Designing a nanobody against the copper resistance protein CopC

Target, CopC from Methylobacteriaceae (possibly a single domain): MRFLLRPVALAAVLAFASPSLAAGPNGGQTTVADGHPIEFVATDTGVTFFVTGEDGKPAETAGLSAKAFVQAGGKTETLTLKPAAPNKLVADLKAPMPSGAKVVLSTKVHGHNIQARFEKQ

Starting nanobody: QWQLVESGGGLVQAGGSLRLSCTASGFTVSSFLVGWYRQTAGNEREWVAFILRNGTTLYADSVKGRFTISRDNAKNTVYLQMNSLKPEDTAVYYCATYRSRPPYHKSWGQGTPVTVSS

Predicted structure:
């Protein structure tokens, strides 16, 4: 239980818990983060984020380092995401993500931070 | 040098319509991702609609079917047609452009207030 007490991240999640979302083409939720449409899909065994470029085409994720922060029931878990071609970031789940969980994707693309917020349905 | 000017906001009764305009100068709107955000008091800005460089449009679920974003390249202008307005649509509406590759760029307009009375 040694998190570094980063109140900025926690305060941002609490202050803005209801992000704008749209149904995505892969059955998930789409939001727009710093000009990037990003779709979040969760199954009982994994999560996938699909990243779209500003040109409307898949944005390559190869070589990206990304994390997803999942807050549920007063706990925060961190998933380390791996790229999957061409435009996906993926992680396995040990247990299904609860409905209502707050999810924040954090990654850096071409030196530019992207943080996208979702709420698991 | 780059400027975005929103117009078209105002007071309207629930069920009414407004068309917002976002006119750009110093750059071409078709060369950037362009979108609309809105902000209510005490909250951060939330995205409403985007048009991508290839013309693909995205809408937040809260406005889908009621709002339409469009682009007129000859006028260097992006529009937000807002139909079937609800009191919940009351906000300041902002136009924004983005460039996610070097040189990175993020610009906002000044905002245009929209009030929907019941």
């Amino acid at each position: 239980m040694r998190f570094l007490l980063r109140p900025v991240a926690l305060a941002a999640v609490l202050a803005f818990a209801s992000p704008s979302l749209a149904a995505g083409p892969n059955g998930g939720q789409t939001t727009v983060a710093d000009g990037h449409p990003i779709e979040f899909v969760a199954t009982d065994t994994g999560v996938t984020f699909f990243v779209t470029g500003e040109d409307g085409k898949p944005a390559e994720t190869a070589g990206l380092s990304a994390k997803a922060f999942v807050q549920a029931g007063g706990k925060t878990e961190t998933l380390t995401l791996k790229p999957a071609a061409p435009n996906k970031l993926v992680a396995d789940l040990k247990a299904p993500m609860p409905s209502g969980a707050k999810v924040v994707l954090s990654t850096k693309v071409h030196g530019h931070n992207i943080q996208a917020r979702f709420e698991k349905q | 040098q780059w400027q975005l000017v929103e117009s078209g906001g105002g007071l309207v009764q629930a069920g009414g319509s407004l068309r917002l305009s976002c006119t750009a100068s110093g750059f071409t709107v078709s060369s950037f991702l362009v979108g609309w955000y809105r902000q209510t008091a005490g909250n951060e800005r939330e995205w409403v609609a985007f048009i991508l460089r290839n013309g693909t449009t995205l809408y937040a679920d809260s406005v889908k079917g009621r709002f339409t974003i469009s682009r007129d390249n000859a006028k260097n202008t992006v529009y937000l047609q807002m139909n079937s307005l609800k009191p919940e649509d009351t906000a300041v509406y902002y136009c924004a452009t983005y460039r996610s590759r070097p040189p990175y760029h993020k610009s906002w307009g000044q905002g245009t207030p929209v009030t929907v009375s019941s």

The site on CopC includes Ser20 to Ala23, a stretch from Thr30 to Pro37, an acidic loop carrying Glu54 and Asp55, and the histidines His110 and His112. The nanobody meets it with its three CDR loops and part of its framework. Structures and binding changes are computed, not measured, and reflect how a model rates each variant's interface. Each round makes its swaps on the baseline, the best design so far.

Round 1 is L33K in CDR1, where the leucine rests against target Gly35 and Glu54. Predicted affinity is far lower, and the model cannot place the nanobody with confidence. Although an acid is nearby, a long, charged side chain probably fits poorly in this close contact.

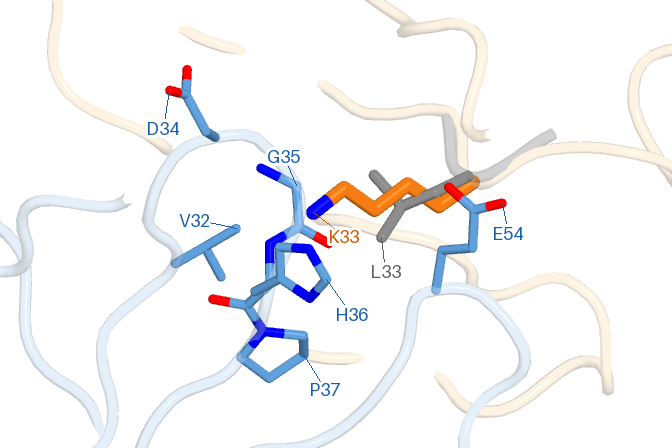
L33K laid onto the earlier pose, with the old side chain gray, the new one orange, and target residues, including Gly35 and Glu54, blue. The close-ups each come from a single predicted structure, whose polar contacts are dashed; the description keeps to bonds found in a majority of the models.

Round 2, L58N, replaces a CDR2 leucine that lies against target Pro37. The swap is predicted to weaken binding greatly. No reliable pose emerges, but a polar amide is likely a poor partner for the nonpolar proline ring.

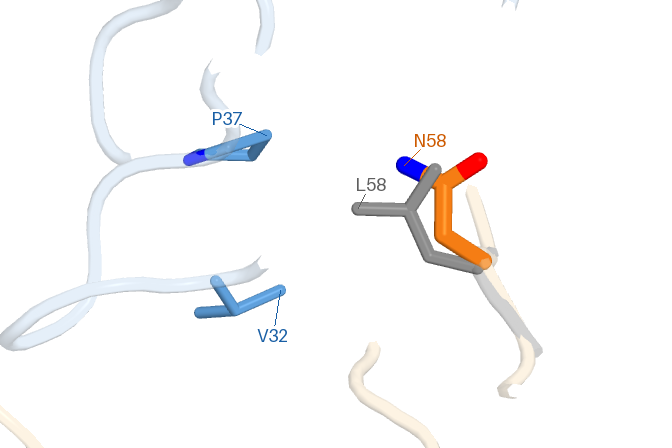
L58N laid onto the earlier pose, with target Val32 and Pro37.

Round 3, V34A, shortens a CDR1 residue that has no steady contact with CopC. It is predicted to be harmless, with no clear gain, so the baseline keeps valine. Alanine makes no steady contact either, which may be why little changes.

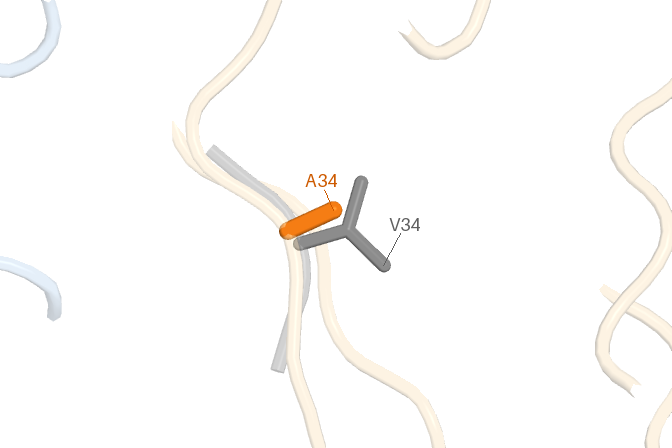
V34A, with no target residue close enough to draw.

Round 4 is N54E in CDR2, where the asparagine touches target Asp55 and hydrogen-bonds to its backbone. By the model, the variant is much less likely to bind. Its placement is uncertain, but glutamate's side chain cannot donate that bond, and its charge would plausibly repel the aspartate.

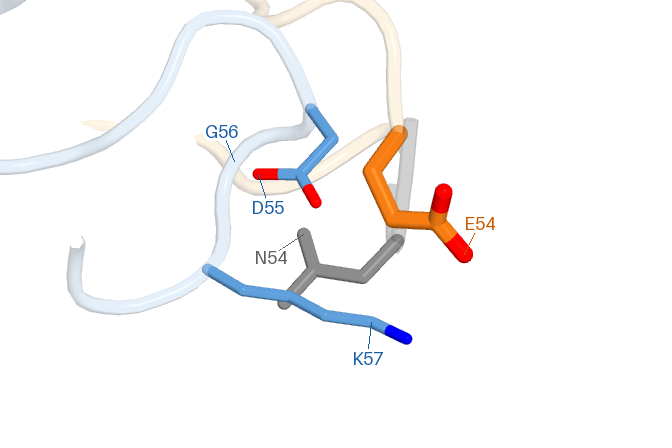
N54E with target Asp55, Gly56 and Lys57.

Round 5, S100G, changes a CDR3 serine that hydrogen-bonds to target Glu54 through both side chain and backbone. The modelled interaction gets much weaker, leaving no dependable pose. Glycine lacks the hydroxyl and may also loosen the loop that presents the backbone bond.

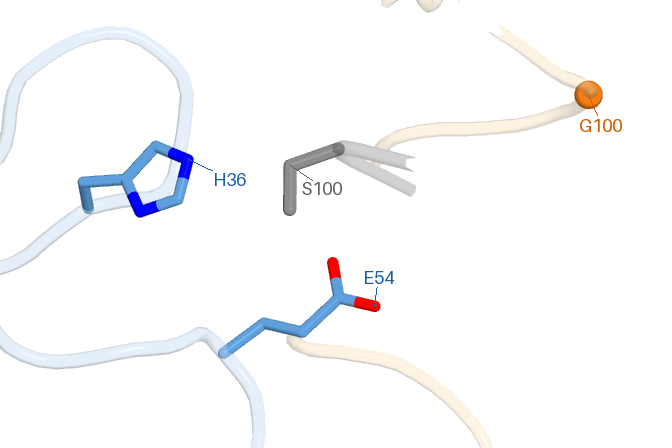
S100G laid onto the earlier pose, with target His36 and Glu54.

Round 6, V29F, enlarges a CDR1 residue with no steady target contact. Predicted affinity is higher, and the swap joins the baseline. The phenylalanine also stays off the target, though binder Arg53 now rests against target Glu54. The ring may help settle the binding loops, but the contacts offer no direct explanation.

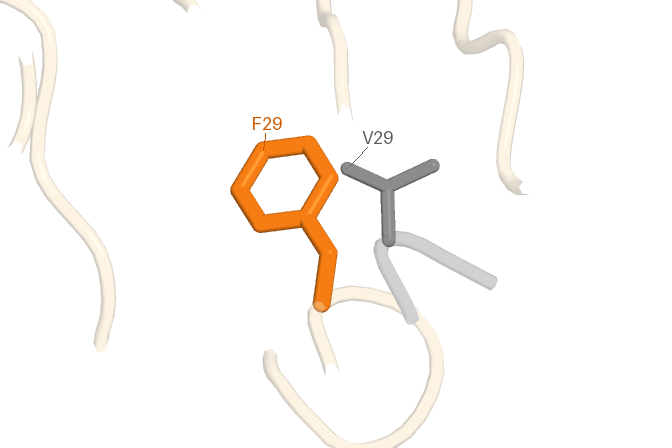
V29F, with no target residue close enough to draw.

Round 7 is Y104T in CDR3, whose tyrosine lies against target His112 in the new baseline. The swap is predicted to be harmful and is dropped. Threonine only grazes target Asp34, Glu54 and His112, suggesting that it lacks the reach and broad face of the ring.

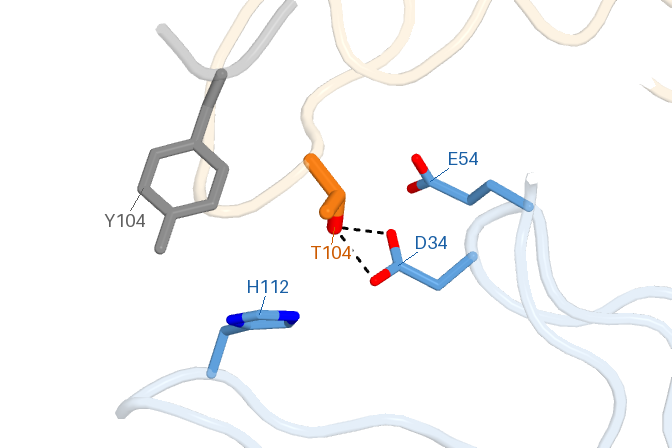
Y104T, with the old binder laid onto the new pose, near target Asp34, Glu54 and His112.

Round 8 is L52I + R53N, both in CDR2. The leucine contacts target Pro37 and Gly56, while the arginine lies along target Glu54 and Asp55 and shares a backbone-to-backbone hydrogen bond with Glu54. Together the swaps are predicted to weaken binding sharply, and the model finds no convincing arrangement. Isoleucine's different branching or asparagine's shorter reach could spoil the fit, but their effects cannot be separated.

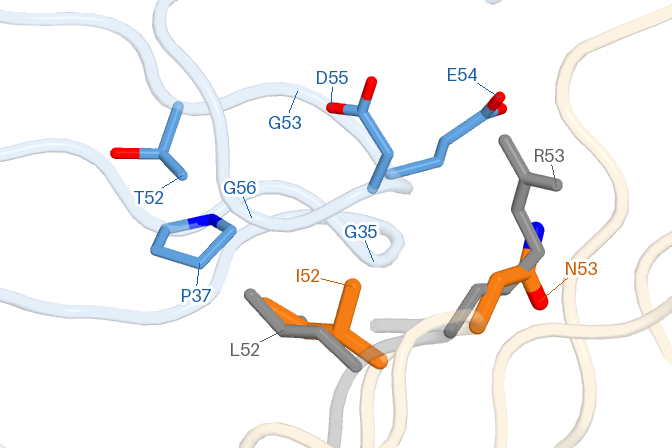
L52I + R53N with target Pro37, Glu54, Asp55 and Gly56.

Round 9, R53T + Y98L, changes that same arginine and a CDR3 tyrosine that covers target Asp34 and Gly35. Predicted affinity is lower. Threonine keeps the backbone bond but loses the packing, and leucine only brushes target Gly35 and Glu54. Binder Tyr104 gains a hydrogen bond to the backbone of target His110, apparently too little to offset the thinner contact at the two swapped positions.

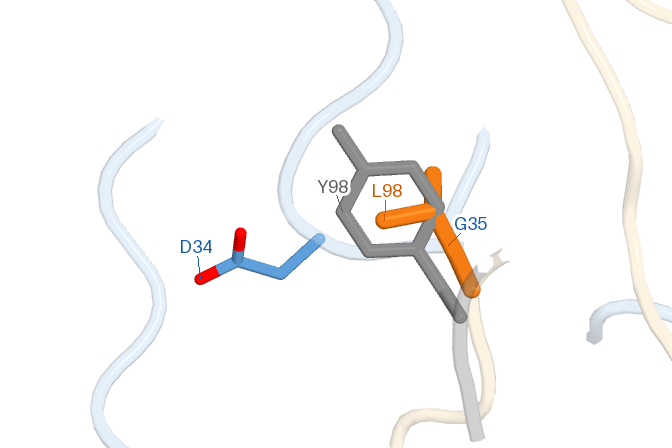
Y98L with target Asp34 and Gly35.

Round 10, F50L + Y98N, replaces the CDR2 ring on target Val32 and Gly35 and the CDR3 ring on target Asp34 and Gly35. The modelled interaction gets weaker. Leucine touches target Val32 and Pro37. Asparagine contacts target Asp34, Glu54 and His112, hydrogen-bonding to Glu54 and the Asp34 backbone, while binder Ser100 loses its backbone bond to Glu54. The new polar contacts may not repay the lost bond and aromatic surface, though either swap could be responsible.

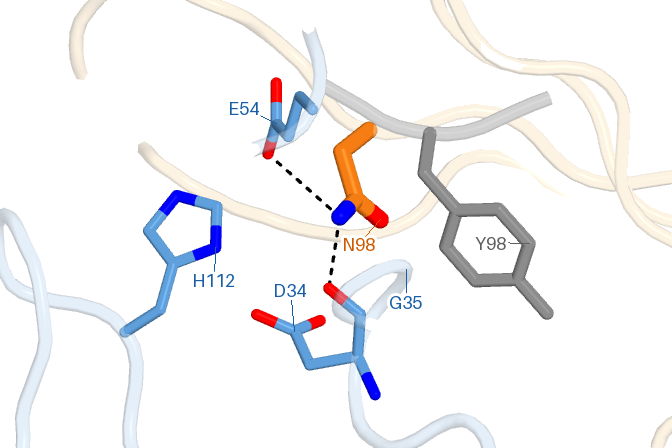
Y98N with target Asp34, Gly35, Glu54 and His112.

Round 11 is K106N in CDR3, where the lysine forms a salt bridge with target Asp34. The variant is less likely to bind, by the model. Asparagine still hydrogen-bonds to the aspartate, so the positive charge seems to add something that a neutral partner cannot.

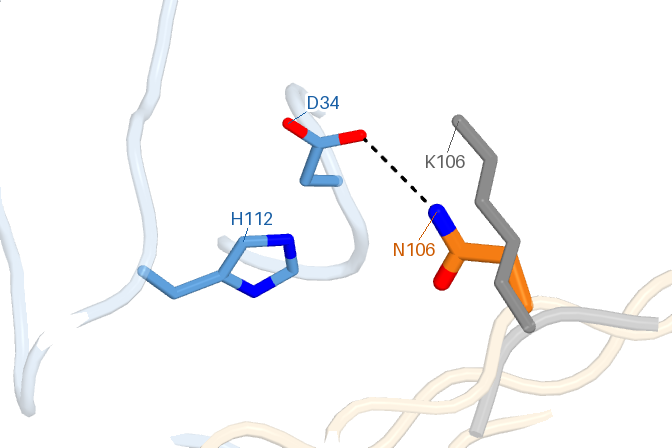
K106N with target Asp34 and His112.

Round 12, L33T, returns to the leucine beside target Gly35 and Glu54. This swap is predicted to strengthen binding and is carried forward with V29F. Threonine keeps the Gly35 contact and hydrogen-bonds to the Glu54 backbone. A compact polar group can probably use this spot without the length and charge that lysine brings.

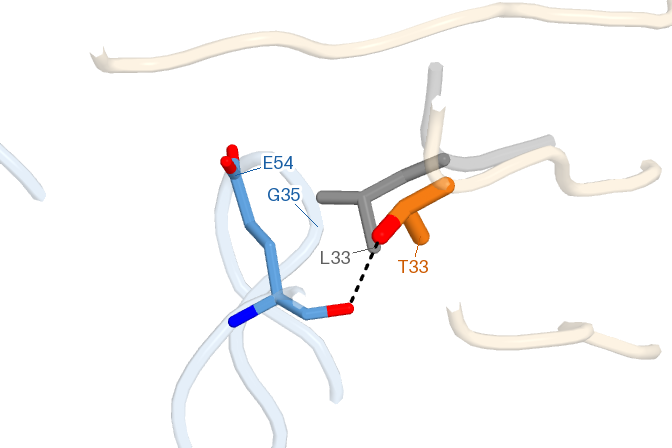
L33T with target Gly35 and Glu54.

Round 13, K106L, again changes the lysine paired with target Asp34. Predicted affinity is much lower, and no trustworthy pose results. Leucine offers the aspartate neither charge nor a hydrogen bond, which may explain why the drop is steeper than with asparagine.

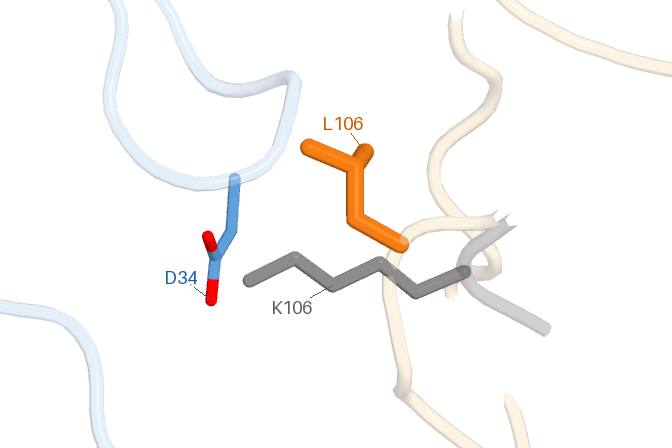
K106L laid onto the earlier pose, with target Asp34.

Round 14, Y98S + S100Y, exchanges the tyrosine over target Asp34 and Gly35 with the serine bonded to target Glu54. The pair is predicted to be very harmful. The new serine scarcely reaches the target, and the new tyrosine leans on target Glu54 and His112 without the former hydrogen bonds. The ring and the small hydroxyl do not appear to be interchangeable, though neither swap is tested alone.

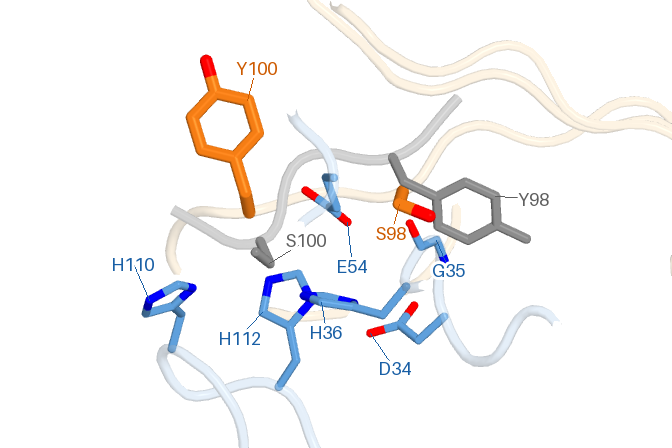
Y98S + S100Y with target Asp34, Gly35, Glu54 and His112.

Round 15 is L52H + R101T. The leucine sits against target Pro37 and Gly56, and the CDR3 arginine against target His110. The modelled interaction gets far weaker. Histidine keeps the leucine's contacts, adds target Asp55 and bonds to the backbone of target Glu54, and binder Phe50 now reaches Pro37. Threonine has no steady contact. The added contacts do not explain the result; losing a positive charge near an acidic site, or burying a polar ring, may outweigh them.

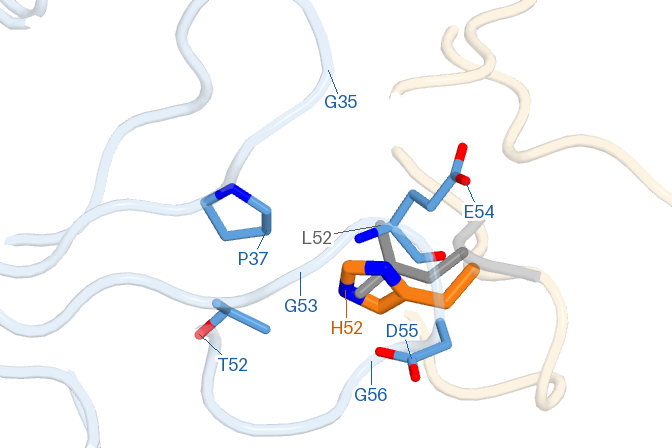
L52H with target Pro37, Glu54, Asp55 and Gly56.

Round 16, S31D + Y98F, changes a CDR1 serine with no steady target contact and the tyrosine on target Asp34 and Gly35. The pair is predicted to be helpful, and both swaps enter the baseline. The aspartate makes no steady contact, and phenylalanine keeps the ring's packing. Binder Ser100 gains a hydrogen bond to target His36, and a salt bridge to target Glu54 passes from binder Arg53 to Arg101. Binder Thr33 loses its Gly35 contact and its bond to the Glu54 backbone. The gain may come from this rearrangement, but neither swap can be credited alone.

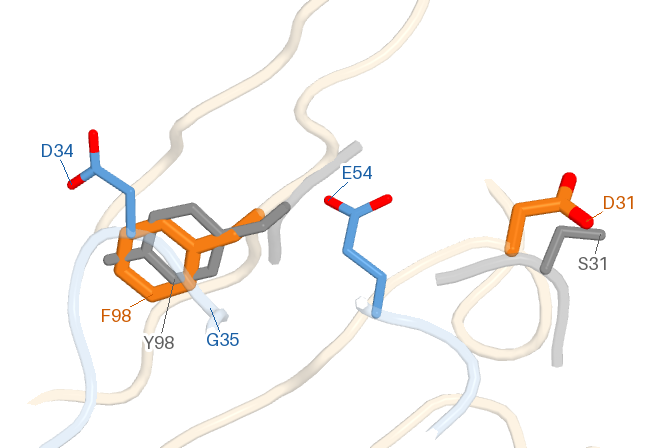
S31D + Y98F with target Asp34, Gly35 and Glu54.

Round 17, R53H + F98Y, replaces the arginine along target Glu54 and Asp55 and restores the hydroxyl to the ring on target Asp34 and Gly35. By the model, this variant is far less likely to bind. Both positions keep their contacts, and binder Thr33 shifts from target Glu54 to Gly35, so the contacts leave the large drop unexplained. The lost charge or the restored hydroxyl could contribute.

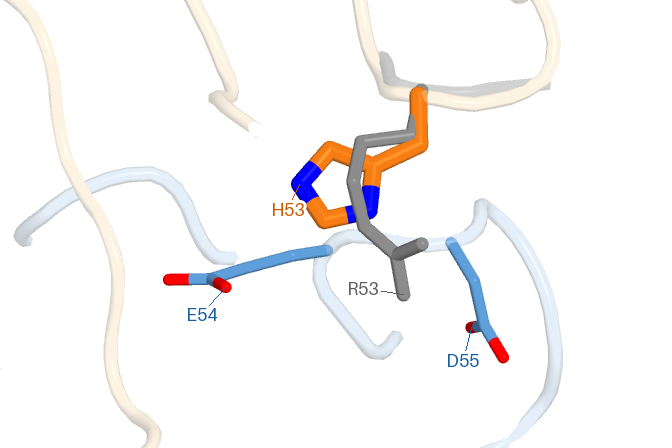
R53H with target Glu54 and Asp55.

The best design is the round 16 baseline, V29F + S31D + L33T + Y98F. Its predicted affinity is far higher than that of the starting nanobody, although the model is only moderately confident of the interface.

Final nanobody: QWQLVESGGGLVQAGGSLRLSCTASGFTFSDFTVGWYRQTAGNEREWVAFILRNGTTLYADSVKGRFTISRDNAKNTVYLQMNSLKPEDTAVYYCATFRSRPPYHKSWGQGTPVTVSS

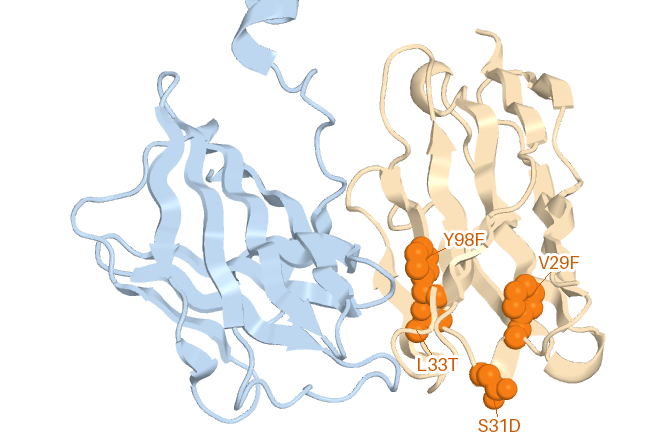
The whole final complex, with the target pale blue, the binder pale orange, and side chains that differ from the start as orange spheres.

The predictions favor a binder that meets CopC's acids with positive charges and hydrogen-bond donors. Single swaps support Lys106 against target Asp34, Ser100 against target Glu54 and Asn54 against target Asp55, along with a small polar threonine at binder position 33. They also support nonpolar Leu58 on target Pro37 and aromatic Tyr104 on target His112. Away from the contact surface, phenylalanine is preferred to valine at binder position 29.

Paired swaps suggest, less firmly, keeping the binder's arginines at 53 and 101, leucine at 52, and aromatic rings at 50 and 98, where the best design has phenylalanine together with Asp31. The framework residues Glu44, Glu46, Trp47 and Asp61 also contact the target but are untested. The predictions disfavor an acid facing target Asp55, a lysine at binder position 33, a polar replacement for binder Leu58, and an uncharged residue, especially a nonpolar one, in place of binder Lys106.